# Mutating an antibody Fv against Paenibacillus MutT

The target is the DNA mismatch repair protein MutT from Paenibacillus.

Target sequence: MNKWTGCAAVCMNELHELLMVRARGIDGWLVPSGSLEVNETTEECCIRETREETGYEVEIVKQLYLKQKTTSTGIEIRTFYYEVKLVGGKVNIDDPDKDIYSVAWFSIDELNKITYAYEEDKDFLIEHVKKNQ

Starting Fv, each chain numbered sequentially: VH: EVQLQESGPSLVKPSQTLSLTCSVTGDSVTRNGWSWIRKFPGNKLEYMGYIYYSGRTAYHPSLKSRISITRDTSKNQYYLQLNSVTTEDTATYYCARRSLNYWGQGTSVTVSS VL: DIVLTQSPATLSVTPGDSVSLSCRASQSVLRGTHWYQQKSHESPRLLIKYSKVLESGIPSRFSGSGSGTDFTLSINSVETEDFGMYFCQQKFSSPWTFGGGTKLEIK

Computed backbone of the complex, before any changes:
């Protein structure tokens, strides 16, 4: 069975805005995310993908949940979602493999209006922002 | 402008070690990832492996016992070492950024006694 | 390993023709395939990422499509500089693999 394992970073700033990106080849906004590399933990993956896609340095706070789904073509997807805290860096898109072209912080009102790359993330992300006000 | 250039021997004897150098300009080997690819006679391409900015490596499973990819950050170079070569390792060897949007010009290596 | 089978092996066309090159994967690949052109005595050149995203600087006559296991590179109105080898690639599963190539040649 084809399997894909990856990570996703749920990062809020001091204004309670959520960090999101846009990637070529994917319609809509998503959190910084990507596939696990060989000999990499999912926490290391989360920190690496956030740095590569946004330029921000983050630290792991806790695992929020594990998204599991099977695509229509039979690929089993496992994505580890981590709450992370911003510890440094500035916007700098340096991920040639992901082809990221936009980085933004969204307020909760904006999160209700944007188009999501993964619609199953919407309610989860909005609820996370609400609980951490 | 990112540029890569391979260098090393064009002829290696069976059972010896093939050693190649990739010199990088316009980018740093401490960023992103850096790959080796080879093209066999008959136009078959093989992705050999890479070294990532963290120093982590990943190798093609069939080469895992004989391949090593390393780097020297002070020279902005990275290296391929392939041990115990046979005539089946005869190929054109390319270095490339891991995104594969920048490639070296390639260096032809013949393994022959 | 994921095997990528390209067809046809050779495609002979006249400049101005529109063509499609096929790449079939032995199993489904997430986010599709990438496409490269290699002309004689040159290094491979990235054309298309993620099955359909055109690399910067690549003419718009090139396009890509497909999902799952079946992928296509299309060239609308082939130009003389387009002749050469075309390879597809997957980066979904290790080891990363290339197709066997399609040679686009002048009729």
């Amino acid at each position: 069975m084809n399997k894909w394992t990856g990570c996703a970073a749920v990062c809020m700033n001091e204004l309670h805005e959520l960090l999101m990106v846009r990637a070529r080849g994917i319609d809509g906004w998503l959190v910084p995310s990507g596939s696990l590399e060989v000999n990499e933990t999912t926490e290391e993956c989360c920190i690496r993908e956030t740095r590569e896609e946004t330029g921000y340095e983050v630290e792991i706070v806790k695992q929020l949940y594990l998204k599991q789904k099977t695509t229509s073509t039979g690929i089993e997807i496992r994505t580890f979602y981590y709450e992370v805290k911003l510890v440094g860096g500035k916007v700098n898109i340096d991920d040639p493999d992901k082809d990221i072209y936009s980085v933004a912080w969204f307020s909760i009102d904006e999160l209700n209006k944007i188009t999501y790359a993964y619609e199953e993330d919407k309610d989860f992300l909005i609820e996370h922002v609400k609980k951490n006000q | 402008e990112v540029q890569l250039q391979e260098s090393g021997p064009s002829l290696v004897k069976p059972s010896q070690t093939l050693s190649l150098t990739c010199s990088v300009t316009g980018d740093s080997v401490t960023r992103n990832g850096w790959s080796w690819i080879r093209k066999f006679p008959g136009n078959k391409l093989e992705y050999m492996g890479y070294i990532y900015y963290s120093g982590r490596t990943a190798y093609h499973p069939s080469l895992k016992s004989r391949i090593s990819i390393t780097r020297d950050t002070s020279k902005n170079q990275y290296y391929l070492q392939l041990n115990s070569v046979t005539t089946e390792d005869t190929a054109t060897y390319y270095c490339a950024r891991r995104s594969l949007n920048y490639w070296g010009q390639g260096t032809s290596v013949t393994v022959s006694s | 390993d994921i095997v990528l089978t390209q067809s046809p092996a050779t495609l002979s066309v006249t400049p101005g023709d529109s063509v499609s090159l096929s790449c079939r994967a032995s199993q489904s690949v997430l986010r599709g395939t990438h496409w490269y052109q290699q002309k004689s005595h040159e290094s491979p050149r990235l054309l298309i990422k993620y099955s359909k995203v055109l690399e910067s600087g690549i003419p718009s006559r090139f396009s890509g499509s497909g999902s799952g296991t079946d992928f296509t590179l299309s060239i609308n109105s082939v130009e003389t500089e387009d002749f050469g080898m075309y390879f597809c690639q997957q980066k979904f599963s290790s080891p990363w693999t290339f197709g066997g190539g399609t040679k686009l040649e002048i009729k």

All structures and binding effects here come from computation, not experiment.

## Step 1

What does heavy Arg56→Lys/Arg98→Ser do to the starting design, our first incumbent?

Result: Predicted affinity falls steeply. Heavy Arg56 and Arg98 form salt bridges with target Glu44 and Glu37, respectively. The mutant cannot be placed reliably, but serine's lack of charge is one plausible cause.

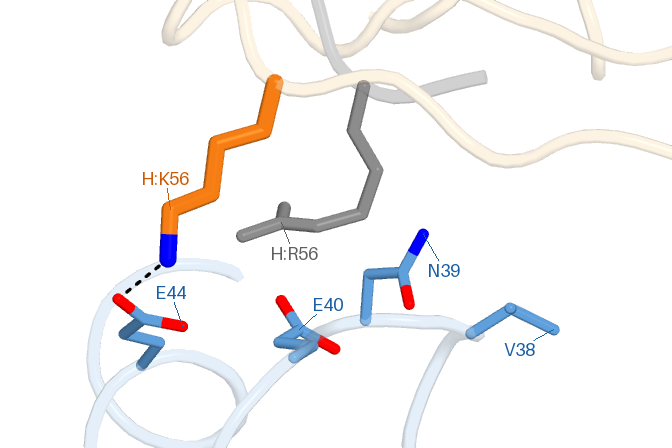
Heavy Arg56→Lys near target Asn39 and Glu44, with the old side chain gray, the new orange and target residues blue. The close-ups each come from a single predicted structure, whose polar contacts are dashed; the description keeps to bonds found in a majority of the models.

## Step 2

How does heavy Tyr53→Thr/light Phe92→Val fare?

Result: It scores far below the incumbent. Heavy Tyr53 rests against target Arg48 and Glu52, and light Phe92 against target Asn2, Trp4 and Ile75. Short, branched replacements may not reach these surfaces, though their contacts are uncertain.

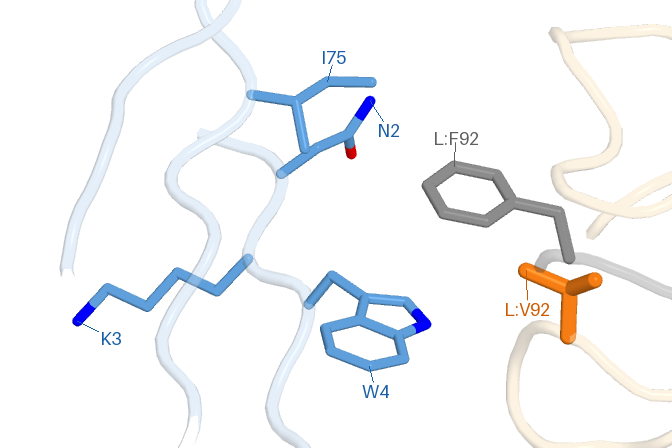
Light Phe92→Val beside target Asn2, Trp4 and Ile75.

## Step 3

What follows from the larger side chains of heavy Tyr53→Trp/Ser99→Thr?

Result: They are predicted to destabilize the complex greatly. Extra bulk might crowd target Arg48 and Glu52, or target Pro96, which heavy Ser99 touches. No dependable structure emerges to check this.

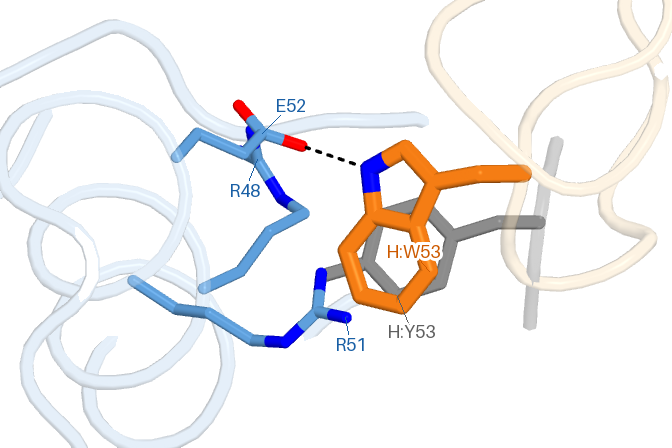
Heavy Tyr53→Trp beside target Arg48, Arg51 and Glu52.

## Step 4

How does light Ser28→Leu/Phe92→Ile compare with the incumbent?

Result: It is far inferior by the score. Light Ser28 hydrogen-bonds to the backbone of target Thr73, which a leucine side chain cannot do. That may contribute, but the mutant's placement is unresolved.

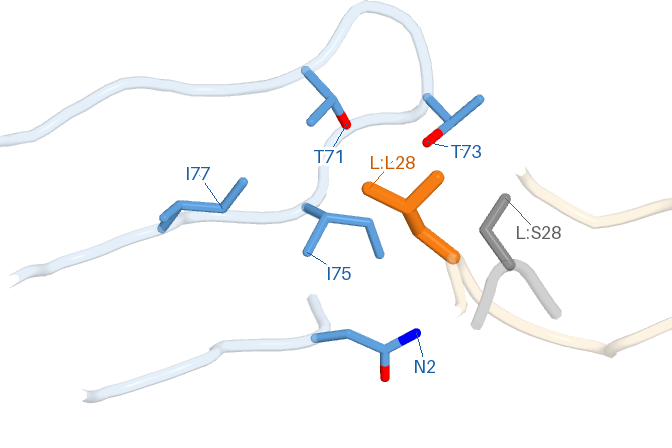
Light Ser28→Leu near target Asn2, Thr73 and Ile75.

## Step 5

What happens with light Arg31→Gln/Tyr50→Asn?

Result: Predicted affinity falls sharply. Light Arg31 hydrogen-bonds to the target's Arg24 backbone and touches its Ile26, while light Tyr50 lies against target Asp99. The shorter amides perhaps cannot span these gaps; their contacts are unknown.

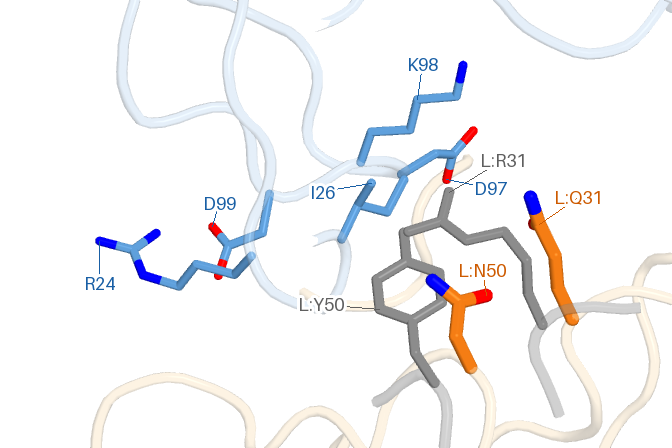
Light Arg31→Gln/Tyr50→Asn with target Arg24, Ile26 and Asp99.

## Step 6

Where does light Ser28→Leu/Phe92→Leu rank?

Result: It scores far below the incumbent, with no trustworthy binding geometry. As in step 4, both the hydroxyl near target Thr73 and the ring against target Trp4 disappear, so neither loss is isolated.

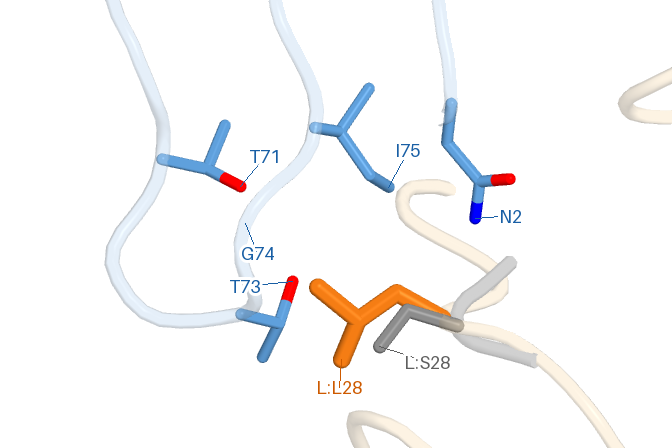
Light Ser28→Leu, laid onto the earlier design's pose, near target Asn2, Thr73 and Ile75.

## Step 7

What is the effect of heavy Tyr52→Ala/light Lys49→Arg?

Result: The pair is predicted to destabilize the complex severely, so the starting design remains the incumbent. Alanine probably forfeits heavy Tyr52's contact with target Arg48. Arginine keeps the charge that pairs light Lys49 with target Asp99, but its fit cannot be established.

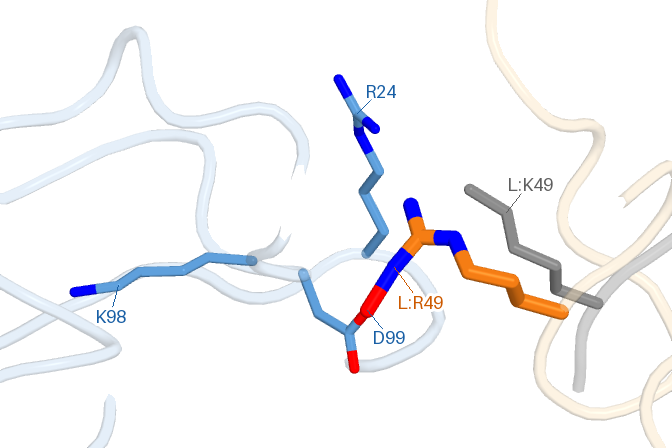
Light Lys49→Arg near target Arg24, Lys98 and Asp99.

## Step 8

How does the complex respond to heavy Tyr52→Gln/light Val53→Leu?

Result: Predicted affinity rises, and both mutations are carried forward. Heavy Gln52 still touches target Arg48, and its flexible amide adds a hydrogen bond to target Glu37. The longer light Leu53 reaches target Gly25 as well as Arg24.

Elsewhere, heavy Thr57 gains a backbone hydrogen bond to target Asn39, and light Glu55 a salt bridge with target Arg24. Heavy Asn32 leaves target Pro96, and light Gln27 draws away from target Asn2. The gains plausibly outweigh these losses, though either mutation could be responsible.

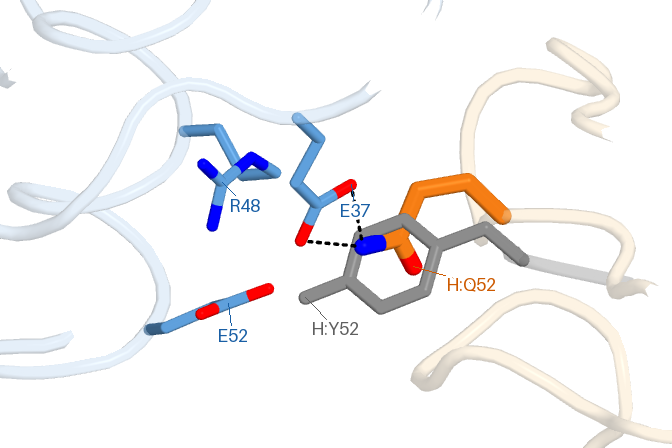
Heavy Tyr52→Gln among target Glu37, Arg48 and Glu52.

## Step 9

What does heavy Tyr50→Ser/Tyr53→Phe do to the new incumbent?

Result: The mutant is far inferior by the score. Heavy Tyr50's hydrogen bond to target Glu37 vanishes, and serine finds no lasting contact. Heavy Phe53 keeps target Arg48 and Arg51 and adds Glu52. Salt bridges also break between heavy Arg56 and target Glu40, and between light Glu55 and target Arg24. These polar losses may explain the drop, even though heavy Arg56 escapes the like charge of target Arg48.

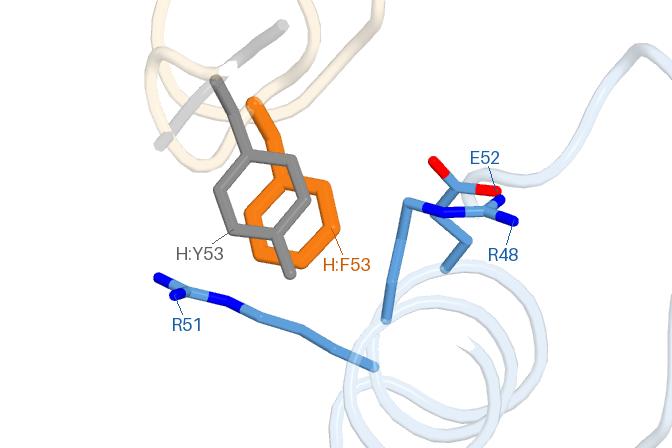
Heavy Tyr53→Phe beside target Arg48, Arg51 and Glu52.

## Step 10

What comes of heavy Arg56→Ala/light Phe92→Trp?

Result: Predicted affinity falls a long way. Alanine cannot keep heavy Arg56's salt bridge with target Glu40, and tryptophan may be too large where light Phe92 meets target Lys3, Trp4 and Ile75. Without a reliable mutant structure, both remain inferences.

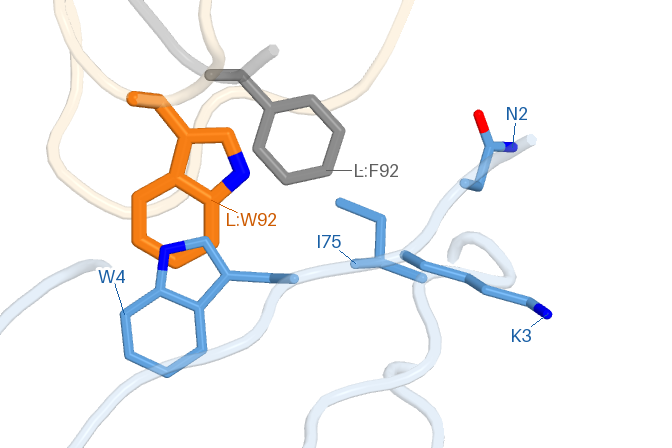
Light Phe92→Trp near target Lys3, Trp4 and Ile75.

## Step 11

How does heavy Tyr53→Phe/light Leu53→Thr perform?

Result: It scores far below the incumbent. Threonine may cover target Arg24 and Gly25 less well than leucine, while phenylalanine removes a hydroxyl near target Arg48 and Arg51. The new contacts are too uncertain to decide between these.

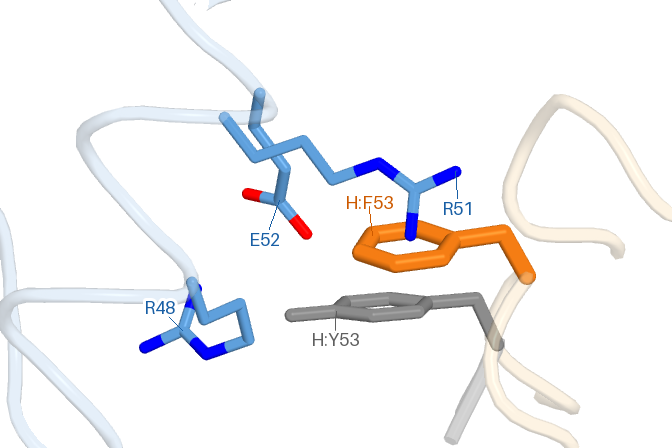
Heavy Tyr53→Phe with target Arg48, Arg51 and Glu52.

## Step 12

What changes with heavy Asn101→Arg/light Ser94→Tyr?

Result: The mutations are predicted to stabilize the complex, and both join the incumbent. Heavy Asn101 only grazes target Pro96 and Lys98, whereas arginine settles against Pro96. Likewise, light Tyr94 rests on target Val38, which serine scarcely reaches. Longer side chains seem to fill spare room, although light Tyr50 loses contact with target Asp99. One like-charge pairing disappears (light Lys49, target Arg24) as another appears (heavy Arg98, target Arg48).

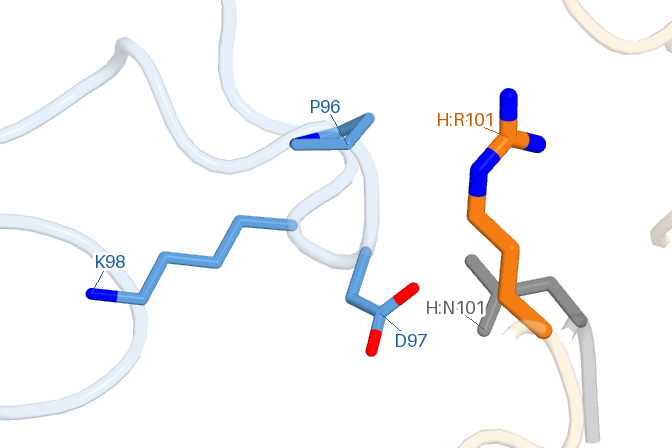
Heavy Asn101→Arg beside target Pro96, Asp97 and Lys98.

## Step 13

Where does light Gln27→Ser/Phe92→Met land?

Result: It scores above the incumbent and replaces it. Light Ser27 hydrogen-bonds to target Asn2, which glutamine merely brushes. Light Met92 retains the contact with target Ile75 but gives up Trp4. The new bond, methionine's flexibility or both may account for the gain.

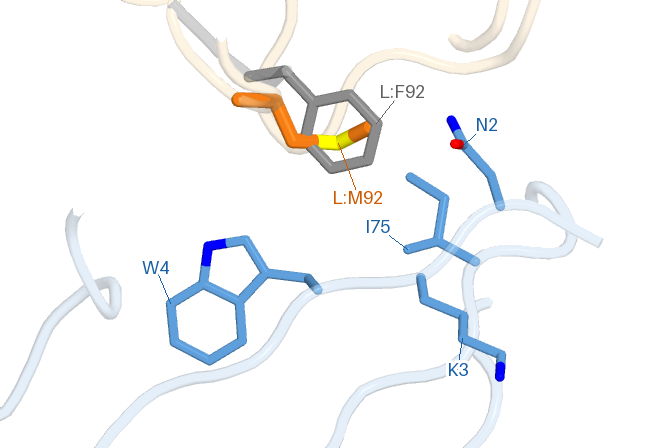
Light Phe92→Met near target Asn2, Trp4 and Ile75.

## Step 14

What is predicted for light Arg31→Asn/Leu53→Val?

Result: Predicted affinity falls markedly, and the binding geometry becomes uncertain. Both original side chains meet the target's Arg24–Ile26 loop. Since the starting design accommodates valine, suspicion leans toward losing light Arg31's hydrogen bond to that loop's backbone, though nothing isolates it.

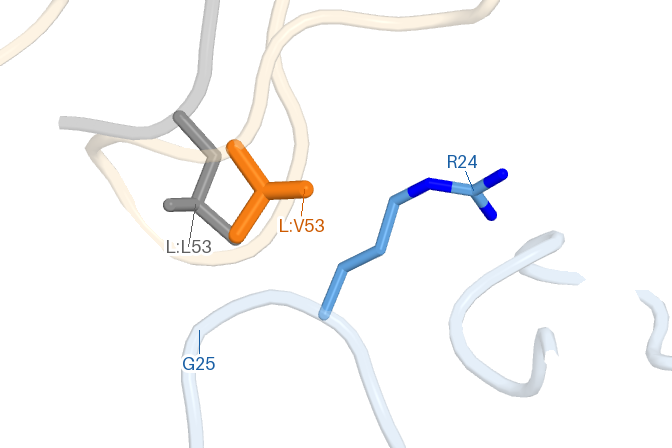
Light Leu53→Val beside target Arg24 and Gly25.

## What this target wants from a binder

The best design comes from step 13 and scores far above the start. It carries heavy Tyr52→Gln/Asn101→Arg and light Gln27→Ser/Val53→Leu/Phe92→Met/Ser94→Tyr.

Final sequence: VH: EVQLQESGPSLVKPSQTLSLTCSVTGDSVTRNGWSWIRKFPGNKLEYMGYIQYSGRTAYHPSLKSRISITRDTSKNQYYLQLNSVTTEDTATYYCARRSLRYWGQGTSVTVSS VL: DIVLTQSPATLSVTPGDSVSLSCRASSSVLRGTHWYQQKSHESPRLLIKYSKLLESGIPSRFSGSGSGTDFTLSINSVETEDFGMYFCQQKMSYPWTFGGGTKLEIK

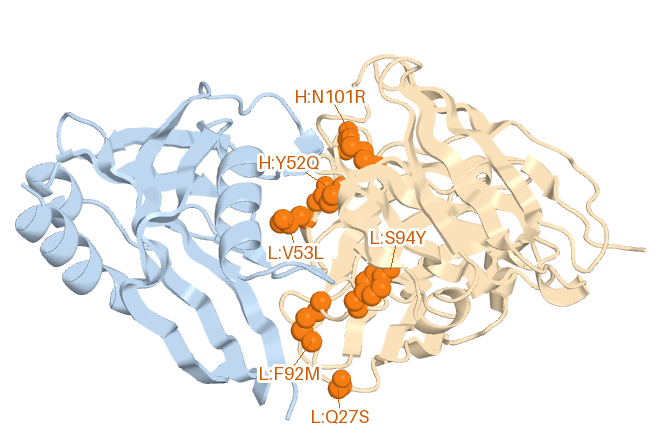
The final complex, with the target pale blue, the binder pale orange and mutated side chains as orange spheres.

The predictions favor hydrogen-bond donors and positive charges facing the target's acidic patches. Heavy Tyr50, Gln52, Arg56 and Arg98 converge on target Glu37. Heavy Arg97, Ser99 and Arg101 meet target Asp97, while light Lys49 and Tyr50 engage target Asp99.

They also favor nonpolar light Leu30 and Met92 against target Ile75, with small, polar light Ser27 and Ser28 beside target Asn2. Aromatic heavy Tyr53 and light Tyr94 cover target Arg48 and Val38, respectively. Around target Arg24, light Arg31 supplies a hydrogen bond, light Leu53 packing and light Glu55 an opposite charge.

The predictions argue against shortening the contacting arginines, replacing heavy Tyr50 or Tyr53, or putting leucine at light 28. Because mutations always come in pairs here, each single-position preference remains an inference.